# Substitutions in a minibinder against thioredoxin

The target is thioredoxin from Alicyclobacillus.

Target sequence: MFTQLISLDDAQLSLLPPQSLLFLHTPLCGTCQVARRMLEVIVAMRSDIPLFEADANFVPATLHAWQIASVPALVYLVHGQVEAVQYAFSGVAELADRIARFLDGHADI

Starting binder: RSEEEEAKELFAAFKRYVKEKAENTGDKELARDLIRFAEEAYRYFKENDASLEEIKRFFSFFFRR

Predicted starting complex, target first:
């Protein structure tokens, strides 16, 4: 399930699971809606995926610090640190494969 | 049996699993998107010449028992 975050300060980031996914979006963003739908399908297949979301308008300092270029963005977090940022949402299978590799592979890293 | 045959069997099993999830949701839009996901997964791994090991890793993530 997508858990909504309204802040991304160091305290909030320290509370996240060791591997976490953060979906960044804004209201009235058509490409964000497409990306969200892909993530919804993936979570329907496995509901315990540690997926969070935040409205980019509420976290501008974090977006600046992380150098987020645009939304939609999927941020791959390891112990609250940015491991990767994904802007391309080409297909649900490719997205699912990358998420599965991150969660299985980084569970061992 | 060959790696190619085993991969085809895994995708067939995956499609059956996804179809059952789709039939049990009661949400027609989600069901349609789940079916599309299963079909796209086959195409994605085929187009990328994925190894059997890569395919098994992907499916074990979603089949968790």
């Amino acid at each position: 399930m997508f858990t909504q975050l309204i802040s991304l300060d160091d305290a909030q980031l320290s509370l996240l699971p060791p591997q976490s996914l953060l979906f960044l979006h804004t209201p009235l963003c058509g490409t964000c809606q497409v990306a969200r739908r892909m993530l919804e399908v993936i979570v329907a297949m496995r509901s315990d995926i540690p997926l969070f979301e935040a409205d980019a308008n509420f976290v501008p300092a974090t977006l600046h610090a992380w150098q987020i270029a645009s939304v939609p963005a999927l941020v791959y977090l390891v112990h609250g640190q940015v491991e990767a940022v994904q802007y391309a949402f080409s297909g649900v299978a490719e997205l699912a494969d990358r998420i599965a590799r991150f969660l299985d592979g980084h569970a061992d890293i | 049996r060959s790696e190619e045959e085993e991969a085809k069997e895994l995708f067939a099993a995956f499609k059956r699993y996804v179809k059952e999830k789709a039939e049990n949701t009661g949400d027609k839009e989600l069901a349609r998107d789940l079916i599309r996901f299963a079909e796209e997964a086959y195409r994605y791994f085929k187009e990328n010449d994925a190894s059997l090991e890569e395919i098994k890793r992907f499916f074990s993530f979603f089949f968790r028992r």

Nothing here was measured in a lab: both the structures and the outcomes are computed predictions.

## F37L+R57K

Problem: Binder Phe37, in helix 2, lies against target Val41, Met45, Val92, Ala93 and Ala96, while binder Arg57, in helix 3, grazes target Arg101 and Asp104. Is F37L+R57K predicted to attach better than the starting design, our first baseline?

Solution: No, about as before, so the baseline stays. Leu37 keeps every partner except Ala96, and Lys57 grazes Asp104. Leucine apparently supplies enough nonpolar surface here.

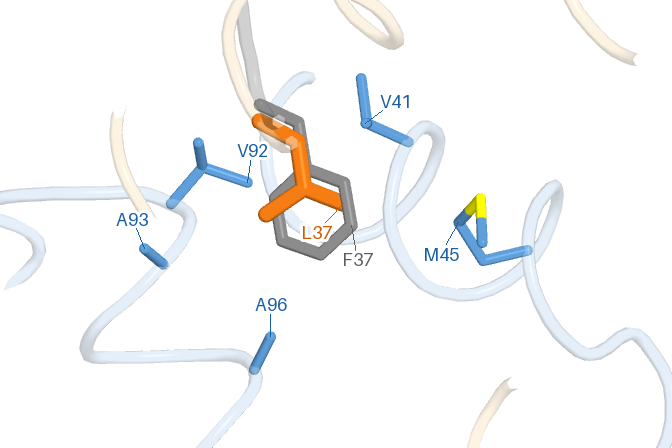
F37L beside target Val41, Met45, Val92, Ala93 and Ala96, with the old side chain gray, the new one orange and target residues blue. Here and below, any dashes link polar atoms that lie close in one sampled model; only those that persist from model to model count as bonds in the text.

## F62M

Problem: Binder Phe62, in helix 3, contacts target Ile42, Met45, Arg46 and Ala96. True or false: with F62M, predicted binding falls below the baseline's.

Solution: False; it is predicted to bind about as well, and the baseline stays. Met62 keeps Met45 and Ala96, while binder Glu29 gains a backbone hydrogen bond with target Arg37. Flexible, hydrophobic methionine seems an adequate stand-in.

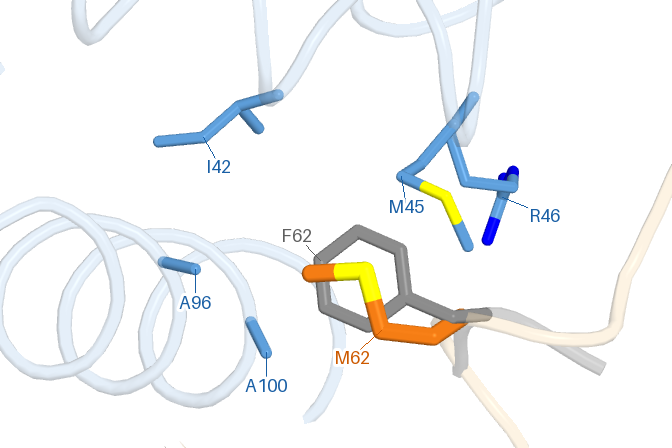
F62M among target Ile42, Met45, Arg46 and Ala96.

## K21A+L30E+A41Y

Problem: Binder Lys21, in helix 1, touches target Met45. In helix 2, Leu30 meets target Ala44 and Ala41 grazes target Ala93. Would swapping the baseline for K21A+L30E+A41Y improve predicted binding?

Solution: No, a large setback, with no reliable placement on the target. A charge at position 30 or crowding at 41 could be responsible, but the substitutions cannot be separated.

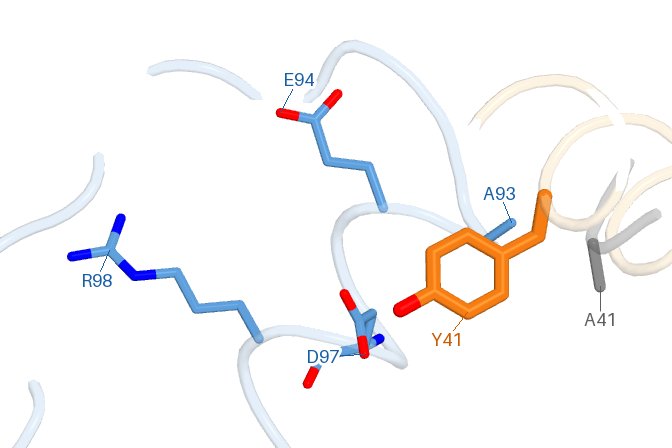
A41Y, overlaid on the earlier design's pose, near target Ala93, Glu94 and Asp97.

## F37D

Problem: Binder Phe37 covers the target patch around Val41, Met45 and Val92. Can you say whether F37D is predicted to attach better?

Solution: It is predicted to attach far less well, and no dependable complex emerges. Since leucine is tolerated here, the likely cause is the cost of burying a short, charged side chain against nonpolar surface.

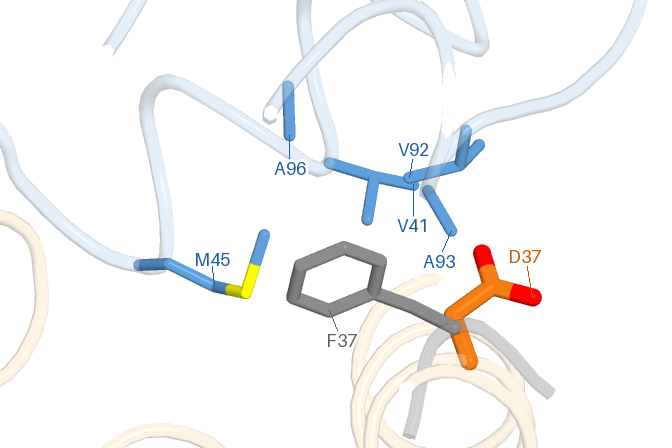
F37D with target Val41, Met45, Val92, Ala93 and Ala96.

## V18A

Problem: Binder Val18, in helix 1, rests on target Met45. True or false: V18A is expected to bind less well than the baseline.

Solution: False; predicted binding improves, and this mutant becomes the baseline. Ala18 still touches Met45, whose backbone now forms a hydrogen bond with binder Tyr17. Binder Leu34 reaches target Val41, and binder Glu29 gains a backbone hydrogen bond with target Arg37. The smaller side chain may let the helices settle closer to the target.

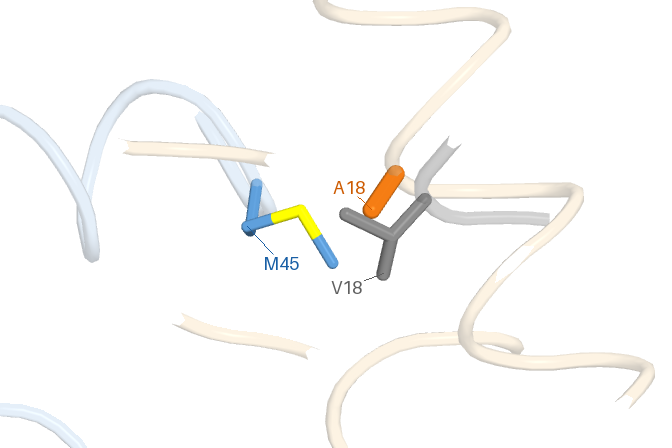
V18A next to target Met45.

## F58Y+F62S

Problem: In binder helix 3, Phe58 lies on target Ala96 and Asp97, and Phe62 on target Ile42, Met45, Arg46 and Ala96. Would adopting F58Y+F62S improve predicted binding?

Solution: No, a severe setback that leaves the binder's position uncertain. Serine lacks the hydrophobic bulk that phenylalanine and methionine share, a plausible cause, though tyrosine's added hydroxyl may also matter.

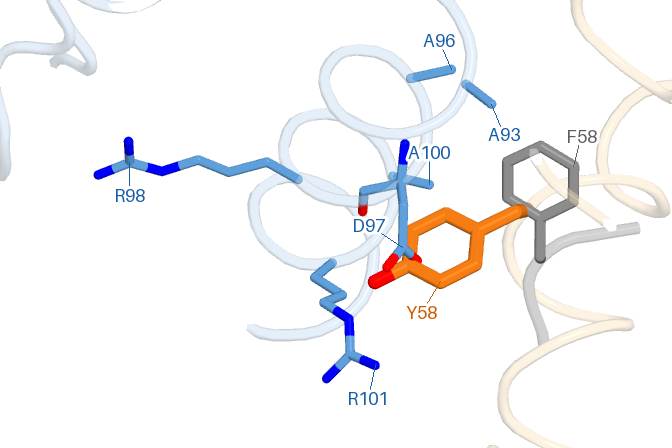
F58Y, overlaid on the earlier design's pose, near target Ala96, Asp97 and Ala100.

## D33L

Problem: Binder Asp33, in helix 2, forms a salt bridge with target Arg37 and touches target Val41. After D33L, does the modelled binder attach better?

Solution: No, about as before, and the baseline stays. Leu33 keeps the Val41 contact without the salt bridge. Binder Glu29 trades its hydrogen bond with Arg37 for packing, and binder Leu30 shifts from target Ala44 to target Glu40. Gains and losses may cancel.

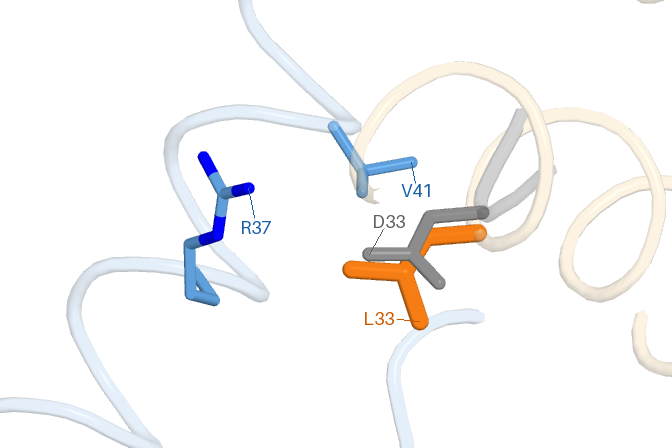
D33L beside target Arg37 and Val41.

## L34A+F61L

Problem: Binder Leu34, in helix 2, contacts target Val41, Ala44 and Met45. Binder Phe61, in helix 3, contacts target Arg46, Ile49, Ala100 and Leu103. True or false: L34A+F61L weakens predicted binding.

Solution: True, by a wide margin. Ala34 only skims Val41 and Met45. Leu61 keeps a backbone hydrogen bond with Arg46 but loses Leu103, and binder Phe62 loses target Ile42 and Ala96. Shrinking both side chains probably leaves the interface underfilled.

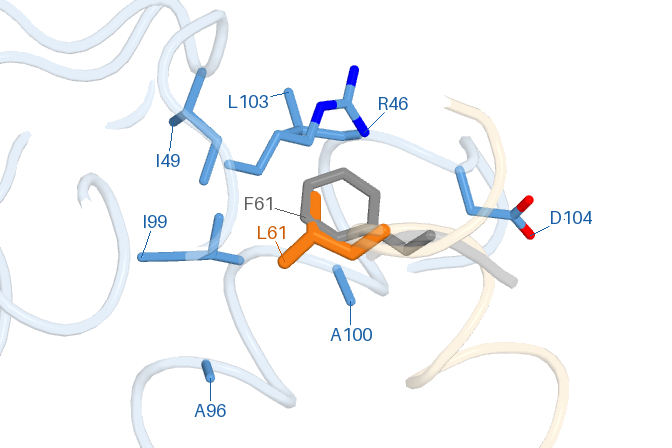
F61L among target Arg46, Ile49, Ala100 and Leu103.

## F14M+R64Y+R65P

Problem: Binder Phe14, in helix 1, touches target Met45, while the tail's Arg64 and Arg65 brush target Asp104 and Asp48, respectively. Would switching to F14M+R64Y+R65P improve predicted binding?

Solution: No, a major setback, with no trustworthy bound arrangement. Losing the ring beside Met45 or the positive charges near the aspartates might matter, but no single substitution can be blamed.

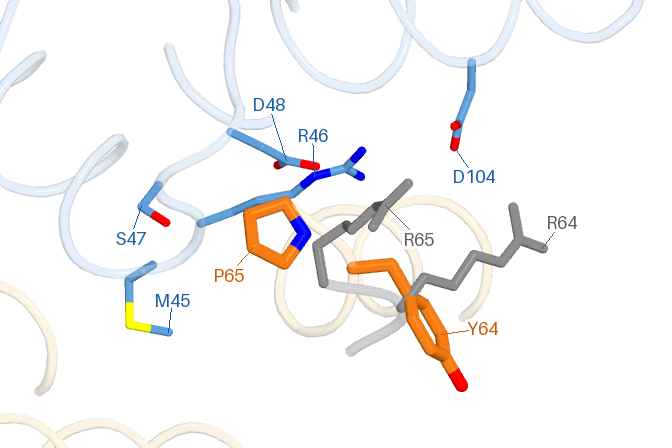
R64Y+R65P, overlaid on the earlier design's pose, near target Arg46, Asp48 and Asp104.

## E40Q

Problem: Binder Glu40, in helix 2, hydrogen-bonds to the backbone of target Val92 and Ala93. Is E40Q predicted to attach better?

Solution: No, much as before, so it is not kept. Gln40 makes only glancing contact with those residues, and binder Asp33 leaves target Val41. The hydrogen bonds apparently add little overall.

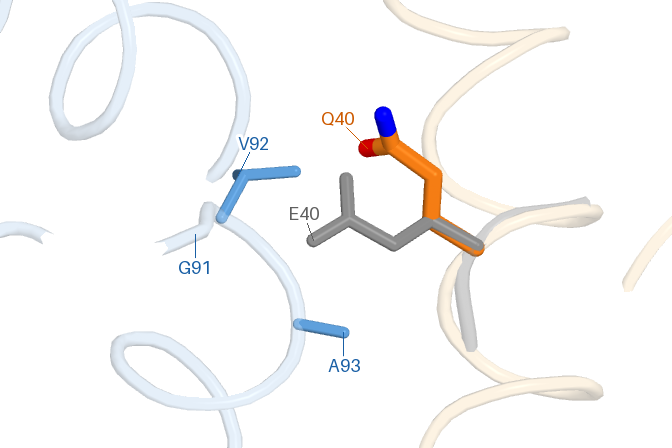
E40Q beside target Gly91, Val92 and Ala93.

## D33L+A41V

Problem: Binder Asp33 pairs with target Arg37 and touches target Val41, while binder Ala41 hardly reaches target Ala93. True or false: D33L+A41V is predicted to bind less well than the baseline.

Solution: False; it is predicted to bind better and becomes the baseline. Leu33 behaves as before, and binder Val41 now sits against target Ala93, which binder Phe37 releases. Because D33L alone is neutral on the same baseline, valine's added nonpolar reach probably supplies the gain, at least alongside Leu33.

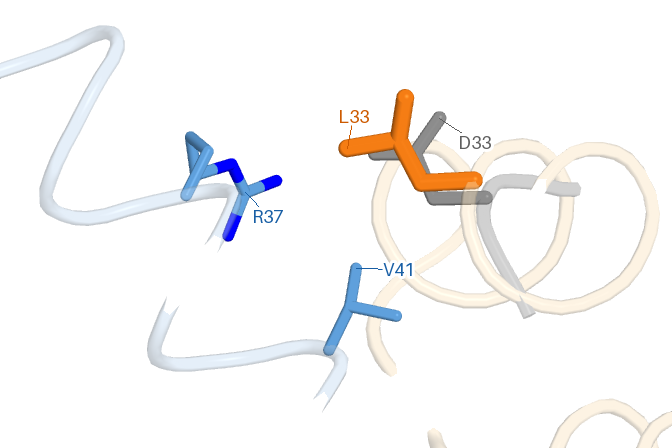
D33L with target Arg37 and Val41.

## L34N+F62W

Problem: Binder Leu34 covers target Val41, Ala44 and Met45, and binder Phe62 meets target Ile42, Met45, Arg46 and Ala96. Would replacing the baseline with L34N+F62W improve predicted binding?

Solution: No, a large setback. Asn34 scarcely reaches leucine's partners, although Trp62 keeps its own and adds target Ile49. Binder Arg57 also nears the like-charged target Arg101. A polar residue at 34 likely suits this hydrophobic surface poorly, though tryptophan's bulk may contribute.

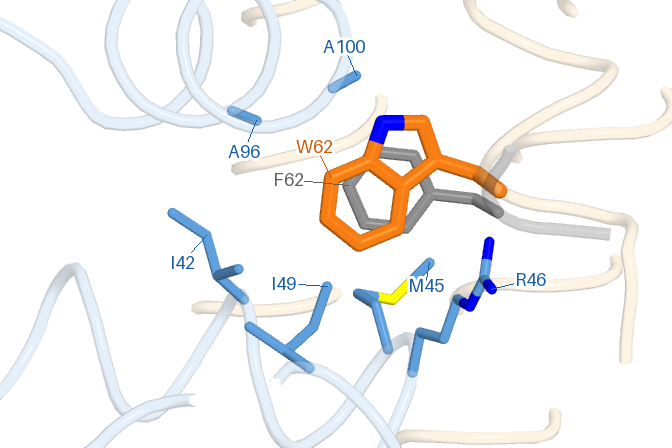
F62W among target Ile42, Met45, Arg46, Ile49 and Ala96.

## Y17W+D27W

Problem: Binder Tyr17, in helix 1, rests on target Met45 and hydrogen-bonds to its backbone. Binder Asp27, in a loop, forms a salt bridge with target Arg37. Is Y17W+D27W expected to attach better?

Solution: No, it is predicted to attach far less well. Trp17 touches Met45 without the hydrogen bond, Trp27 exchanges the salt bridge for contact with target Glu40, and binder Ala18 and Lys21 lose Met45. Crowding at 17, the lost charge pair, or both could explain this.

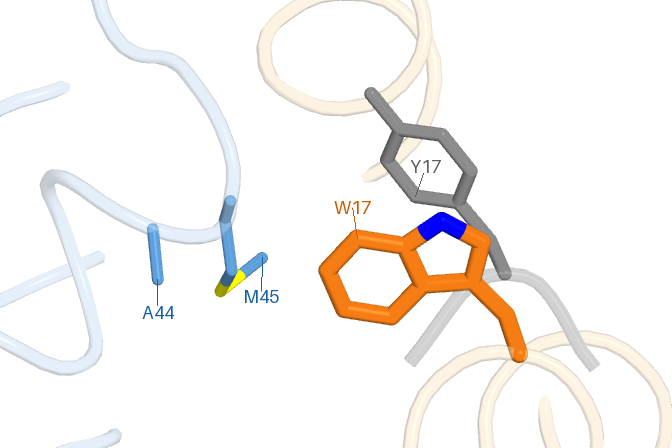
Y17W beside target Ala44 and Met45.

## Y17K+I55V+F59V

Problem: Binder Tyr17 engages target Met45, whereas Ile55 and Phe59, in binder helix 3, make no lasting target contact. True or false: Y17K+I55V+F59V lowers predicted binding.

Solution: False; predicted binding improves, giving a new baseline. Lys17 touches Met45 without tyrosine's hydrogen bond, so that bond appears dispensable. Binder Lys21 loses Met45, and neither valine steadily meets the target. These contacts do not explain the gain.

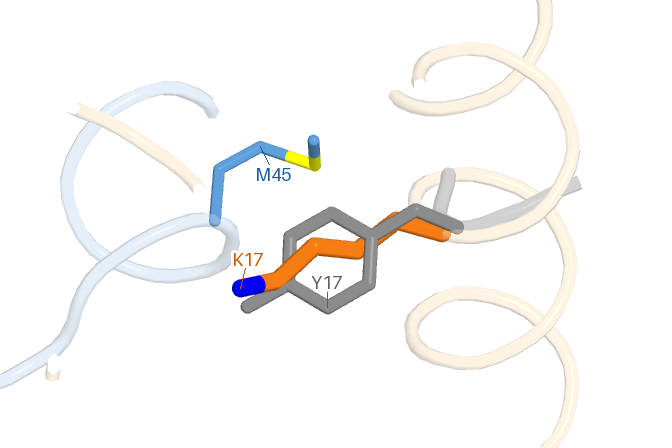
Y17K next to target Met45.

## L34M+F37I+E40F

Problem: Binder Leu34 and Phe37 together cover target Val41, Ala44, Met45, Val92 and Ala96, while binder Glu40 now only grazes target Val92 and Ala93. Would moving to L34M+F37I+E40F improve predicted binding?

Solution: No, a steep setback. Met34 retains only Ala44, Ile37 keeps Val41 and Val92, and Phe40 meets Val92. Binder positions 17, 34 and 37 all lose target Met45, and uncovering it plausibly drives the decline.

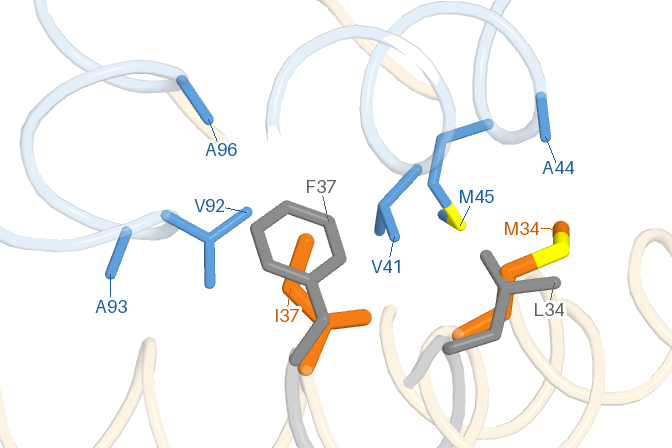
L34M+F37I with target Val41, Ala44, Met45 and Val92.

## A18L

Problem: Binder Ala18 sits against target Met45. After A18L, is the binder predicted to attach better?

Solution: No, less well, so the baseline stays. Leu18 still touches Met45, and binder Leu33 gains contact with target Arg37. Alanine outperforms both valine and leucine, suggesting that space here is tight.

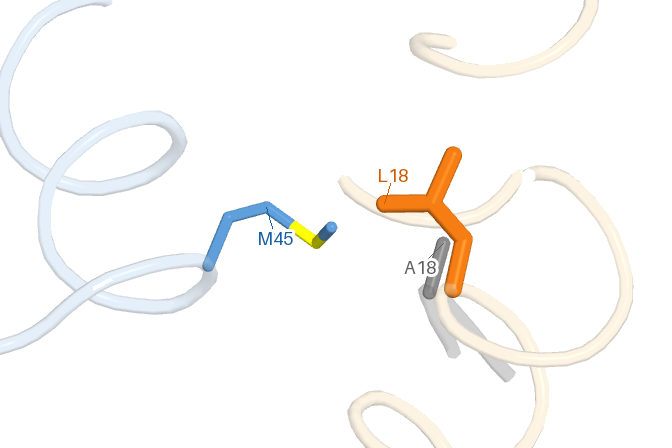
A18L next to target Met45.

## What this target wants from a binder

The best design carries Y17K+V18A+D33L+A41V+I55V+F59V. Its interface is confidently modelled, and its predicted binding is far better than the starting design's.

Final binder: RSEEEEAKELFAAFKRKAKEKAENTGDKELARLLIRFAEEVYRYFKENDASLEEVKRFVSFFFRR

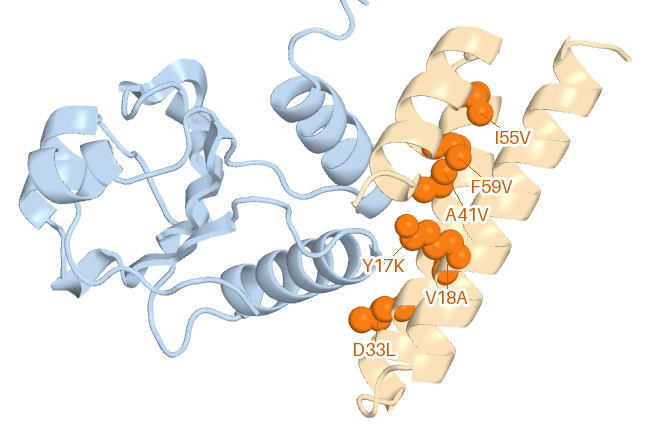
The final complex, with the target pale blue, the binder pale orange and side chains that differ from the start as orange spheres.

The predictions favor a hydrophobic enclosure around target Met45, formed by binder positions 14, 17, 18, 34, 37 and 62. Position 18 does best small, and leucine is the safest choice at 34. Positions 37 and 62 suit sizeable nonpolar side chains: phenylalanine serves at both, with leucine tolerated at 37 and methionine at 62.

Around this center, the favored design places binder Val41 on target Ala93, Phe58 on target Ala96 and Asp97, and Phe61 against target Ile49, Ala100 and Leu103. At the rim, binder Tyr44 hydrogen-bonds to target Asp97, and salt bridges join binder Asp27 and Glu29 to target Arg37, Glu54 to target Arg101, and Arg64 to target Asp104, though none of these rim residues is tested alone. The charges at binder positions 33 and 40 appear dispensable.

The predictions disfavor aspartate at 37 and extra bulk at 18. Evidence from combined substitutions also warns against small or polar residues at 34 and 62, and against anything that uncovers target Met45.